A methionine on one of the target's helices offers its flexible, greasy side chain to a binder, with other hydrophobic residues and glutamates nearby. The target is a four helix bundle protein from Flavobacteriales, possibly a single domain of it, and the binder is a nanobody of 121 residues. Every structure and binding effect here is computed, and none is measured.

Target sequence: MRFTSKSDLLLPLHHIQRAIHAFFAEVNEQALQLIMHHPECEAEAQRIVRKSNSLLRQHIGTFKSTLWQTNTDSAALKKLCNDAQTDSLKLLRRIQQAAANPEAFAAARPTNKKA

Starting nanobody: DVQLQESGGGSVQAGGSLTLSCTASGLISQIYFMGWYRQAPGKERELIATIRRRGTTNYKDSVQGRFIITRDNTGDNTKSTVTLQMNRLKPEDTAVYYCNTVDRQTFRRTWGQGTRVTVSS

Here is the predicted structure of the unmutated complex.
Amino acid sequence: MRFTSKSDLLLPLHHIQRAIHAFFAEVNEQALQLIMHHPECEAEAQRIVRKSNSLLRQHIGTFKSTLWQTNTDSAALKKLCNDAQTDSLKLLRRIQQAAANPEAFAAARPTNKKA
Amino acid sequence: DVQLQESGGGSVQAGGSLTLSCTASGLISQIYFMGWYRQAPGKERELIATIRRRGTTNYKDSVQGRFIITRDNTGDNTKSTVTLQMNRLKPEDTAVYYCNTVDRQTFRRTWGQGTRVTVSS
């Protein structure tokens, strides 16, 4: 490997930070789709988005603090990216589950009785 | 924050047409979509039509082919106006119609005050 300094890592690091943002941007887009198509899932979608935004801040914070350590290598950066992706995939599965059974989110509300 | 102004409701006989309008003002750059919900007496609000900022539309099956949502892309960039052309109206379309937006950053909804549509047989 010819890259041995942190300055040689700046372009790949920029791409890693973009990837982390993209993982949670996809979660948020799919949550908006859930709101659009299944109004009964609105509260669940909003909970997912709040968690997504919290996780993004946590992962970006961890990424930045790792960059300031003297022993940062490519394996550590790959793990940071993979951890963020794993969290985003959990939220995407949660969205998929809500979309597949939206009636479950209407069942906790007051019933509308037929006239 | 976004403010919504609705207009265009009223009474019409079955088979008739109405056009609803909704103008958003304020922080409109964050709007993900604008759309229309309706609430019939004794029922929950339901989404019937949306238009996203890039122009993609979606319709509930019960209005597909009869209702057309469009956005005015011209004029004042401090406002965003959508219209809902409602054709071949049925008594089942009787409801209060609500314009609605969702902010793409906060995911918070803003509702209009509602406009009444009555379709008599």
């Amino acid at each position: 490997m010819r890259f041995t300094s942190k300055s040689d890592l700046l372009l790949p690091l920029h791409h890693i930070q973009r990837a982390i943002h993209a993982f949670f941007a996809e979660v948020n887009e799919q949550a908006l789709q859930l709101i659009m198509h299944h109004p009964e899932c609105e509260a669940e979608a909003q909970r997912i988005v709040r968690k997504s935004n919290s996780l993004l801040r946590q992962h970006i914070g961890t990424f930045k603090s790792t960059l300031w350590q003297t022993n940062t290598d490519s394996a550590a950066l790959k793990k940071l990216c993979n951890d963020a992706q794993t969290d985003s995939l959990k939220l995407l599965r949660r969205i998929q589950q809500a979309a597949a059974n939206p009636e479950a989110f209407a069942a906790a509300r007051p019933t509308n009785k037929k006239a | 924050d976004v403010q919504l102004q609705e207009s265009g409701g009223g009474s019409v006989q079955a088979g008739g047409s109405l056009t609803l309008s909704c103008t958003a003002s304020g922080l409109i750059s964050q709007i993900y979509f604008m759309g229309w919900y309706r609430q019939a007496p004794g029922k929950e609000r339901e989404l019937i039509a949306t238009i996203r900022r890039r122009g993609t539309t979606n319709y509930k099956d019960s209005v597909q082919g009869r209702f057309i949502i469009t956005r005015d892309n011209t004029g004042d960039n401090t406002k965003s106006t959508v219209t809902l052309q409602m054709n071949r109206l049925k008594p089942e379309d009787t409801a209060v119609y609500y314009c609605n937006t969702v902010d793409r950053q906060t995911f918070r909804r803003t509702w209009g005050q509602g406009t009444r549509v009555t379709v008599s047989s």

Numbering runs sequentially along each chain and follows no antibody scheme. That methionine is target M36, initially touched by binder F33, L47, T50 and R52. Each mutant is made from the best design so far, called the parent, and compared with it.

If T50→D and R52→S were made in CDR2, would you expect a stronger or weaker binder?

Result: Weaker, by prediction. In the parent both residues touch target M36, and R52 forms a salt bridge with target E29. The mutant cannot be placed reliably on the target. It removes a positive charge and adds a negative one near a glutamate, but neither replacement can be blamed alone.

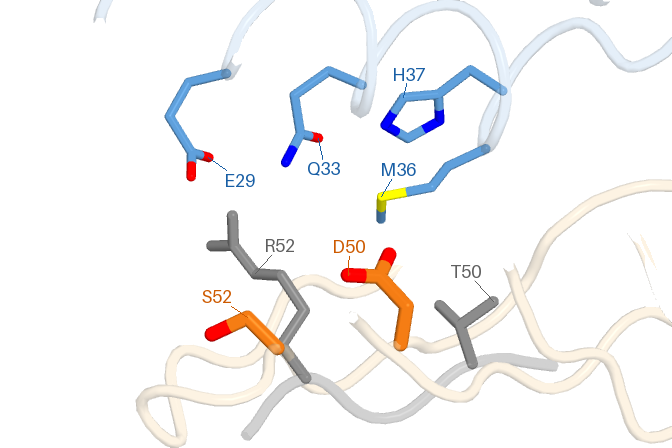
T50→D and R52→S beside target E29, Q33, M36 and H37, with old side chains gray, new ones orange and target residues blue. These views use one predicted model apiece and draw its polar contacts as dashes; the discussion ignores those that don't recur across predictions.

Is the R52→I mutant predicted to bind less well than the parent?

Result: Yes, less well. No dependable binding arrangement emerges. Isoleucine could suit target M36, but it has no charge to pair with E29.

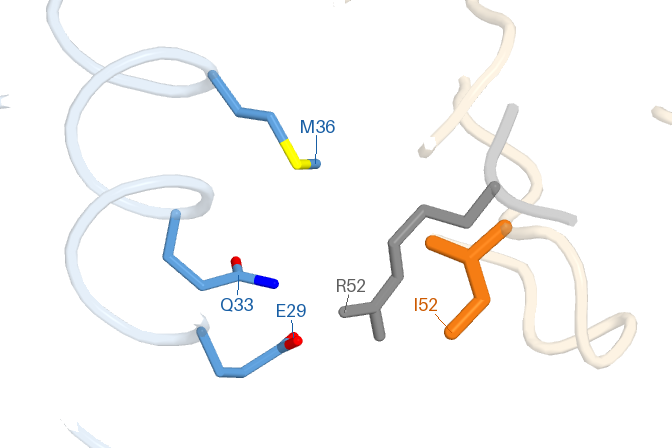
R52→I with target E29, Q33 and M36.

In your view, is R52→Y a gain or a loss for predicted binding?

Result: Seemingly a loss. Again the placement is uncertain. Tyrosine offers bulk and a hydroxyl, yet like serine and isoleucine it is neutral, suggesting that the salt bridge to target E29 matters. The starting design remains the parent.

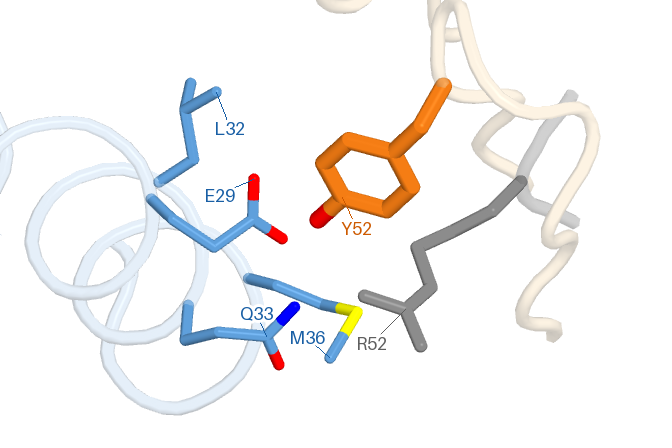
R52→Y with target E29, L32, Q33 and M36.

If V102→L were made in CDR3, would predicted binding suffer?

Result: No, it would hold steady. Valine rests against target I35, and the longer leucine reaches L32 too. The added hydrophobic contact brings no clear benefit, so valine stays.

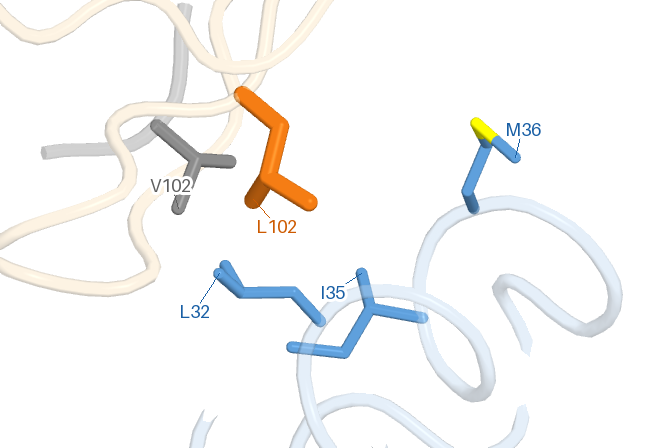
V102→L with target L32, I35 and M36.

With Y32→W in CDR1 and F107→W in CDR3, would you expect a stronger or weaker binder?

Result: The prediction is weaker. Binder Y32 hydrogen-bonds to target E29 and leans on E29 and L32. Binder F107 nestles among target N28, A31, L32, I35 and V49, its backbone hydrogen-bonding to Q46. With both rings enlarged, the complex is too uncertain to show which causes trouble.

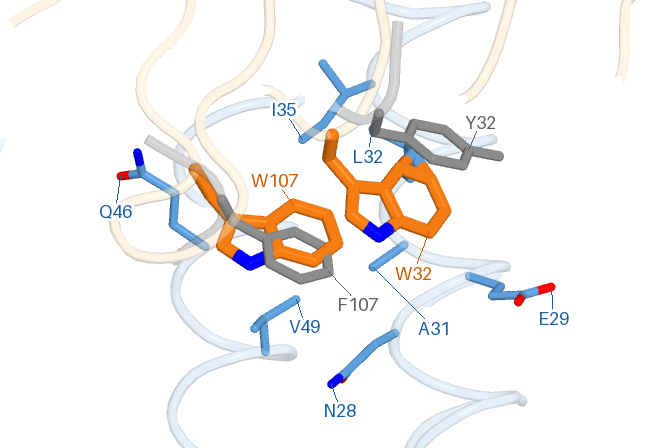
Y32→W and F107→W with target N28, E29, A31, L32, I35, Q46 and V49.

Is Y32→W alone predicted to bind less well than the parent?

Result: Yes, less well. This replacement is enough to leave the binder's position in doubt. Tryptophan is bulkier and lacks the hydroxyl that tyrosine can offer target E29, and either difference could matter.

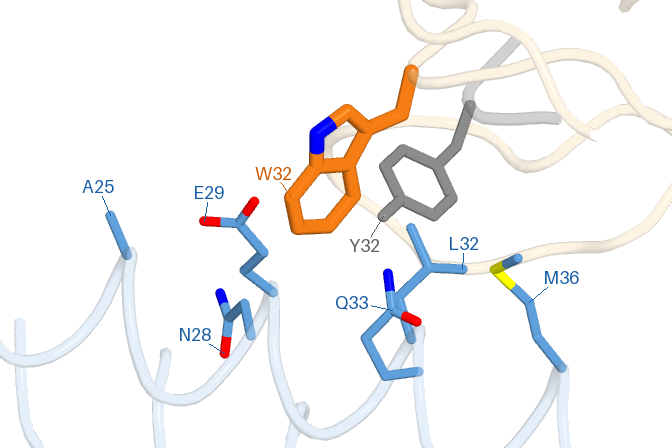
Y32→W with target E29, L32, Q33 and M36.

Would you judge F107→L a gain or a loss?

Result: Seemingly a loss in predicted binding. No trustworthy complex emerges. Leucine is still hydrophobic, but probably covers the patch around target A31, I35 and V49 less fully than a flat ring.

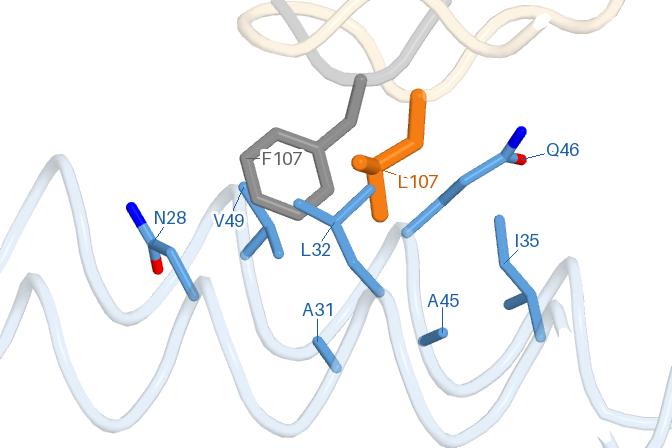
F107→L with target N28, A31, L32, I35, Q46 and V49.

If F107→S and R109→L were made in CDR3, would binding suffer?

Result: No, predicted binding would actually improve. Serine gives up the ring's hydrophobic contacts but keeps the backbone bond to target Q46 and rests against that residue. Leucine trades arginine's salt bridge with target E42 for a backbone hydrogen bond to it, and touches I35, P39 and E42. Binder framework residue W111 also meets target P39. This comparison cannot divide the credit, and the double mutant becomes the parent.

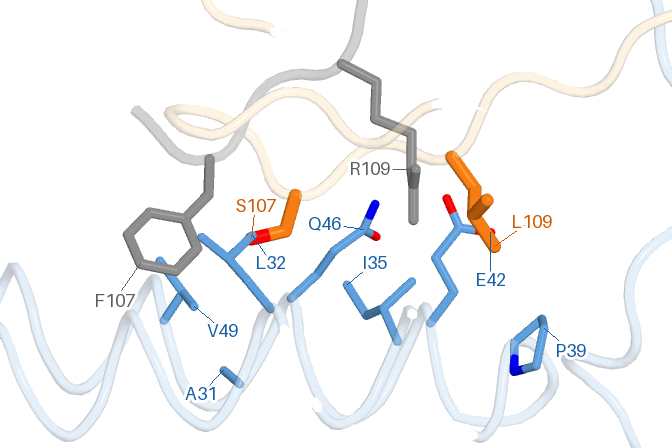
F107→S and R109→L with target L32, I35, P39, E42, Q46 and V49.

If R104→N were made in CDR3, would you expect a stronger or weaker binder?

Result: Much weaker, as modelled. Arginine lies against target L32, plausibly using its hydrocarbon stem. Asparagine is short and polar, and the mutant has no reliable placement. R104 stays.

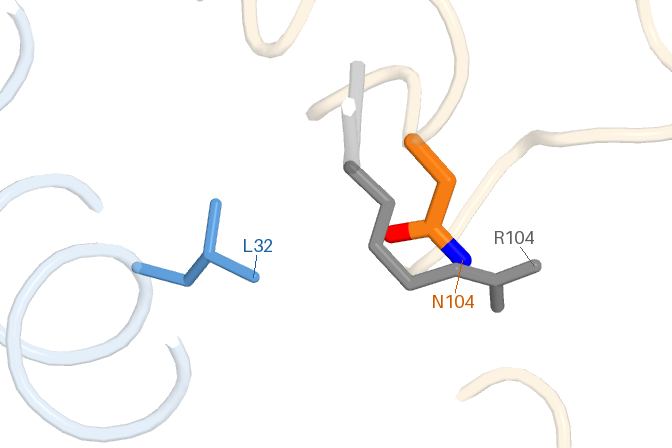
R104→N near target L32, with the mutant laid onto the parent's pose.

Is the S107→F mutant predicted to bind less well than the parent?

Result: No, far better. The ring regains target N28, A31, L32, I35 and V49, and the backbone bond to Q46 persists. This new parent differs from the start only by R109→L, so leucine evidently drove the earlier gain despite the serine.

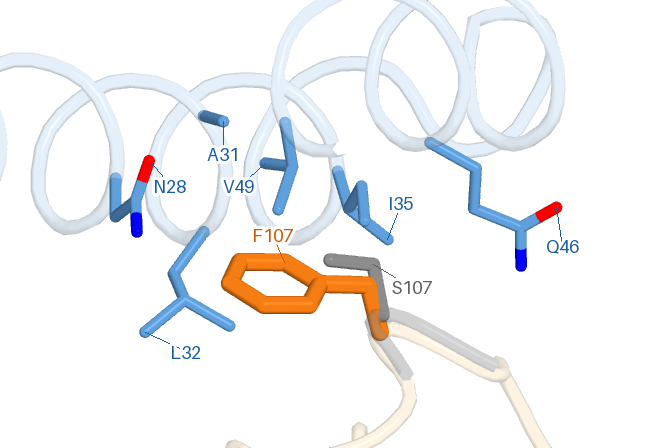
S107→F with target N28, A31, L32, I35, Q46 and V49.

Do you see T57→I, in CDR2, as a gain or a loss?

Result: Seemingly a gain in predicted binding. Neither residue makes lasting contact with the target, so the contacts do not explain it. I57 is carried forward.

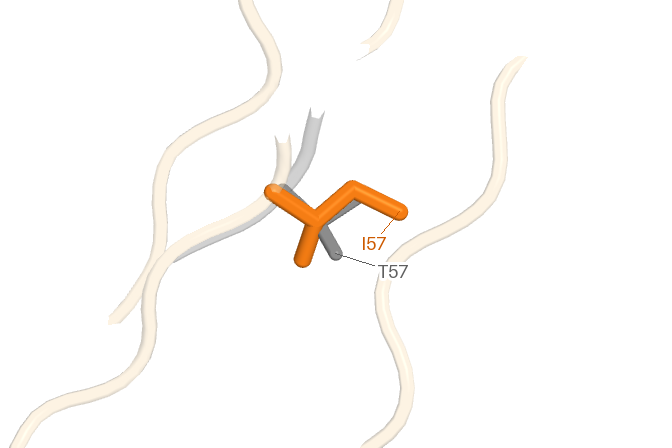
T57→I, with no target residue close enough to be drawn.

If F33→M were made in CDR1, would predicted binding suffer?

Result: Yes, it would suffer. Methionine keeps phenylalanine's contact with target M36 and adds L32. Elsewhere in the binder, L47 gains M36 while R104 loses L32. A rigid ring may support this arrangement better than a flexible chain, and F33 stays.

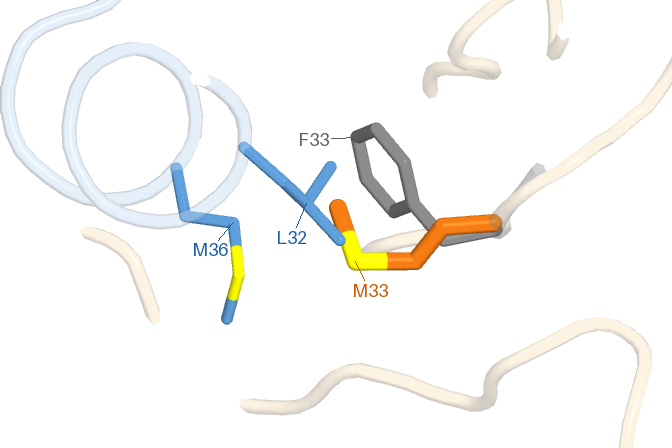
F33→M with target L32 and M36, the old binder laid onto the new pose.

With R104→G, would you expect a stronger or weaker binder?

Result: The prediction is much weaker. Glycine only grazes target L32, which arginine rested against. Together with the asparagine mutant, this suggests that the position needs reach, although glycine may also loosen the loop.

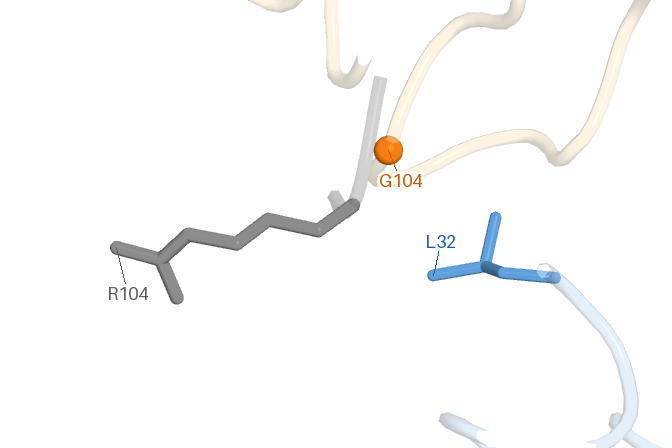
R104→G with target L32.

Is the Y32→R mutant predicted to bind less well than the parent?

Result: Yes, less well. Tyrosine now touches target E29, L32 and Q33 and hydrogen-bonds to E29. Arginine forms a salt bridge with E29 and keeps L32, but loses Q33. Binder R104 also leaves target L32, and F107 leaves N28. The charge pair apparently cannot make up for the lost fit.

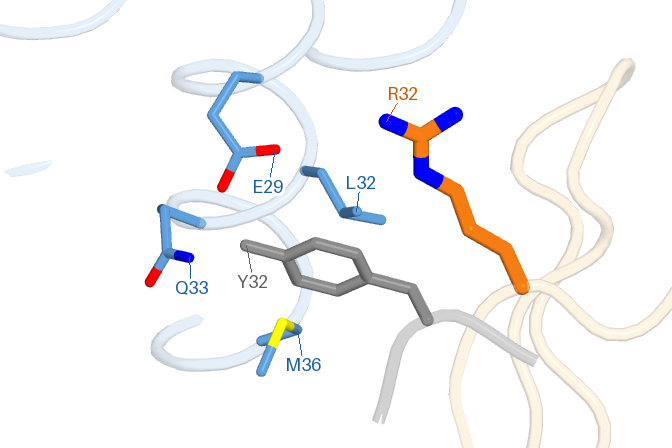
Y32→R with target E29, L32, Q33 and M36.

What of F107→T: a gain or a loss?

Result: Seemingly a large loss in predicted binding. Threonine retains target L32, V49 and the backbone bond to Q46, but loses N28, A31 and I35. Like serine, it seems too small and polar for this patch.

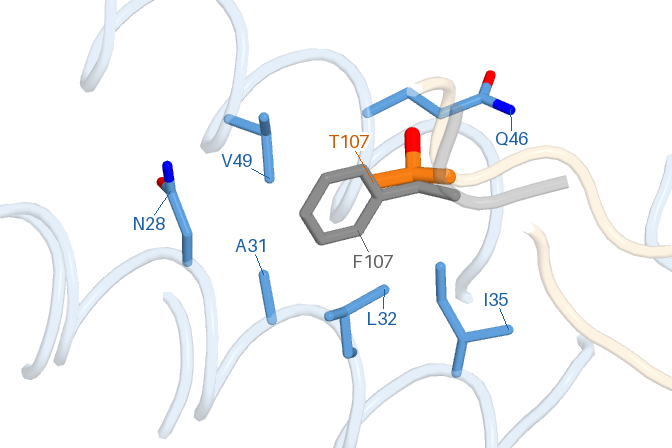
F107→T with target N28, A31, L32, I35, Q46 and V49.

If Y32→K were made, would binding suffer?

Result: Yes, predicted binding would suffer. Lysine touches only target L32, without tyrosine's bond to E29. Binder F33 picks up L32, but V102 loses I35, R104 loses L32 and F107 loses N28. Tyrosine, which stays, may help seat the neighbouring CDR3.

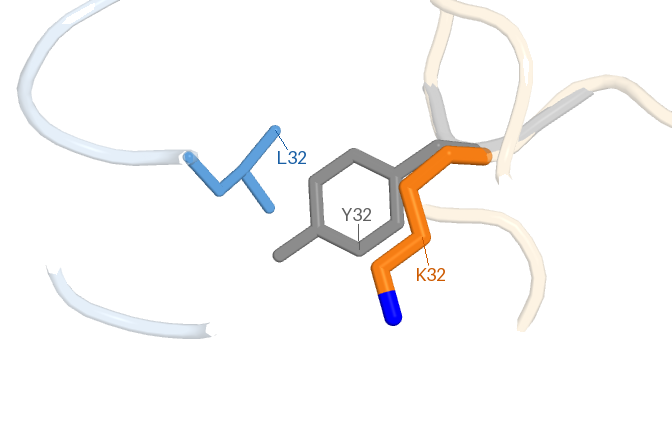
Y32→K with target L32, the old binder laid onto the new pose.

If R108→Q and L109→K were made in CDR3, would you expect a stronger or weaker binder?

Result: Much weaker, by prediction. In the parent, R108 just brushes target E42 and Q46, while L109 touches I35, P39 and E42. The mutant cannot be positioned with any assurance. Lysine might dislike the nonpolar neighbours, but the effects of the two replacements cannot be separated.

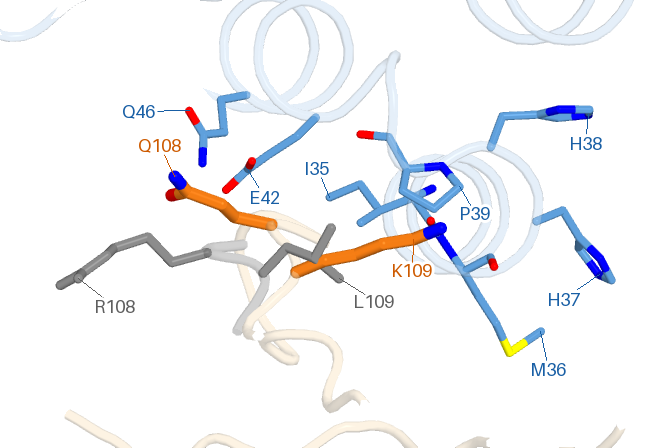
R108→Q and L109→K near target I35, P39, E42 and Q46, with the mutant laid onto the parent's pose.

Is the L109→S mutant predicted to bind less well than the parent?

Result: No, it is predicted to bind better. Serine keeps the backbone bond to target E42 and adds a side-chain hydrogen bond to it. Leucine's contacts with I35 and P39 disappear, and binder V102 loses a contact with target L32. The short hydroxyl side chain may simply fit the glutamate better, and it is kept.

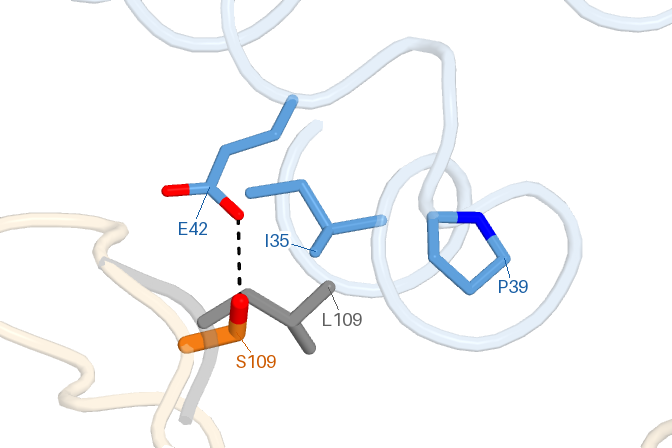
L109→S with target I35, P39 and E42.

This mutant is the best design overall, differing from the start by T57→I and R109→S. It is predicted to bind far better than the start, with a confidently modelled interface.

Final nanobody: DVQLQESGGGSVQAGGSLTLSCTASGLISQIYFMGWYRQAPGKERELIATIRRRGTINYKDSVQGRFIITRDNTGDNTKSTVTLQMNRLKPEDTAVYYCNTVDRQTFRSTWGQGTRVTVSS

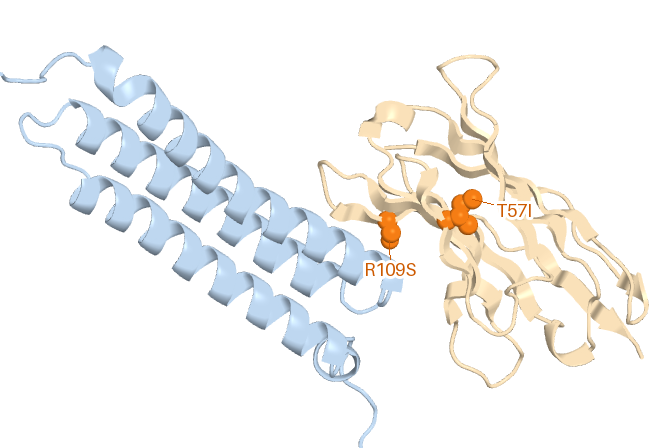
The final complex, target pale blue and binder pale orange, with side chains that differ from the start as orange spheres.

The predictions favor a binder that covers the target's hydrophobic stretch and meets the glutamates on either side. Binder 107 wants phenylalanine against target A31, L32, I35 and V49, with a backbone bond to Q46. Target E29 is best served by tyrosine at binder 32 and arginine at 52. Target L32 favors the long arginine at binder 104, while valine or leucine at 102 suits I35. Binder F33 and T50 cover target M36, and framework Y37 and W111 meet P39. Near target E42, binder 109 does best with serine, followed by leucine and then arginine. Isoleucine at 57 is favored for reasons the contacts leave open.

The predictions argue against shrinking binder 104 or 107, neutralizing 52, or exchanging the rings at 32 and 33 for flexible chains. They also disfavor tryptophan at 32, and give no reason to assume that a salt bridge beats a well-placed hydrogen bond.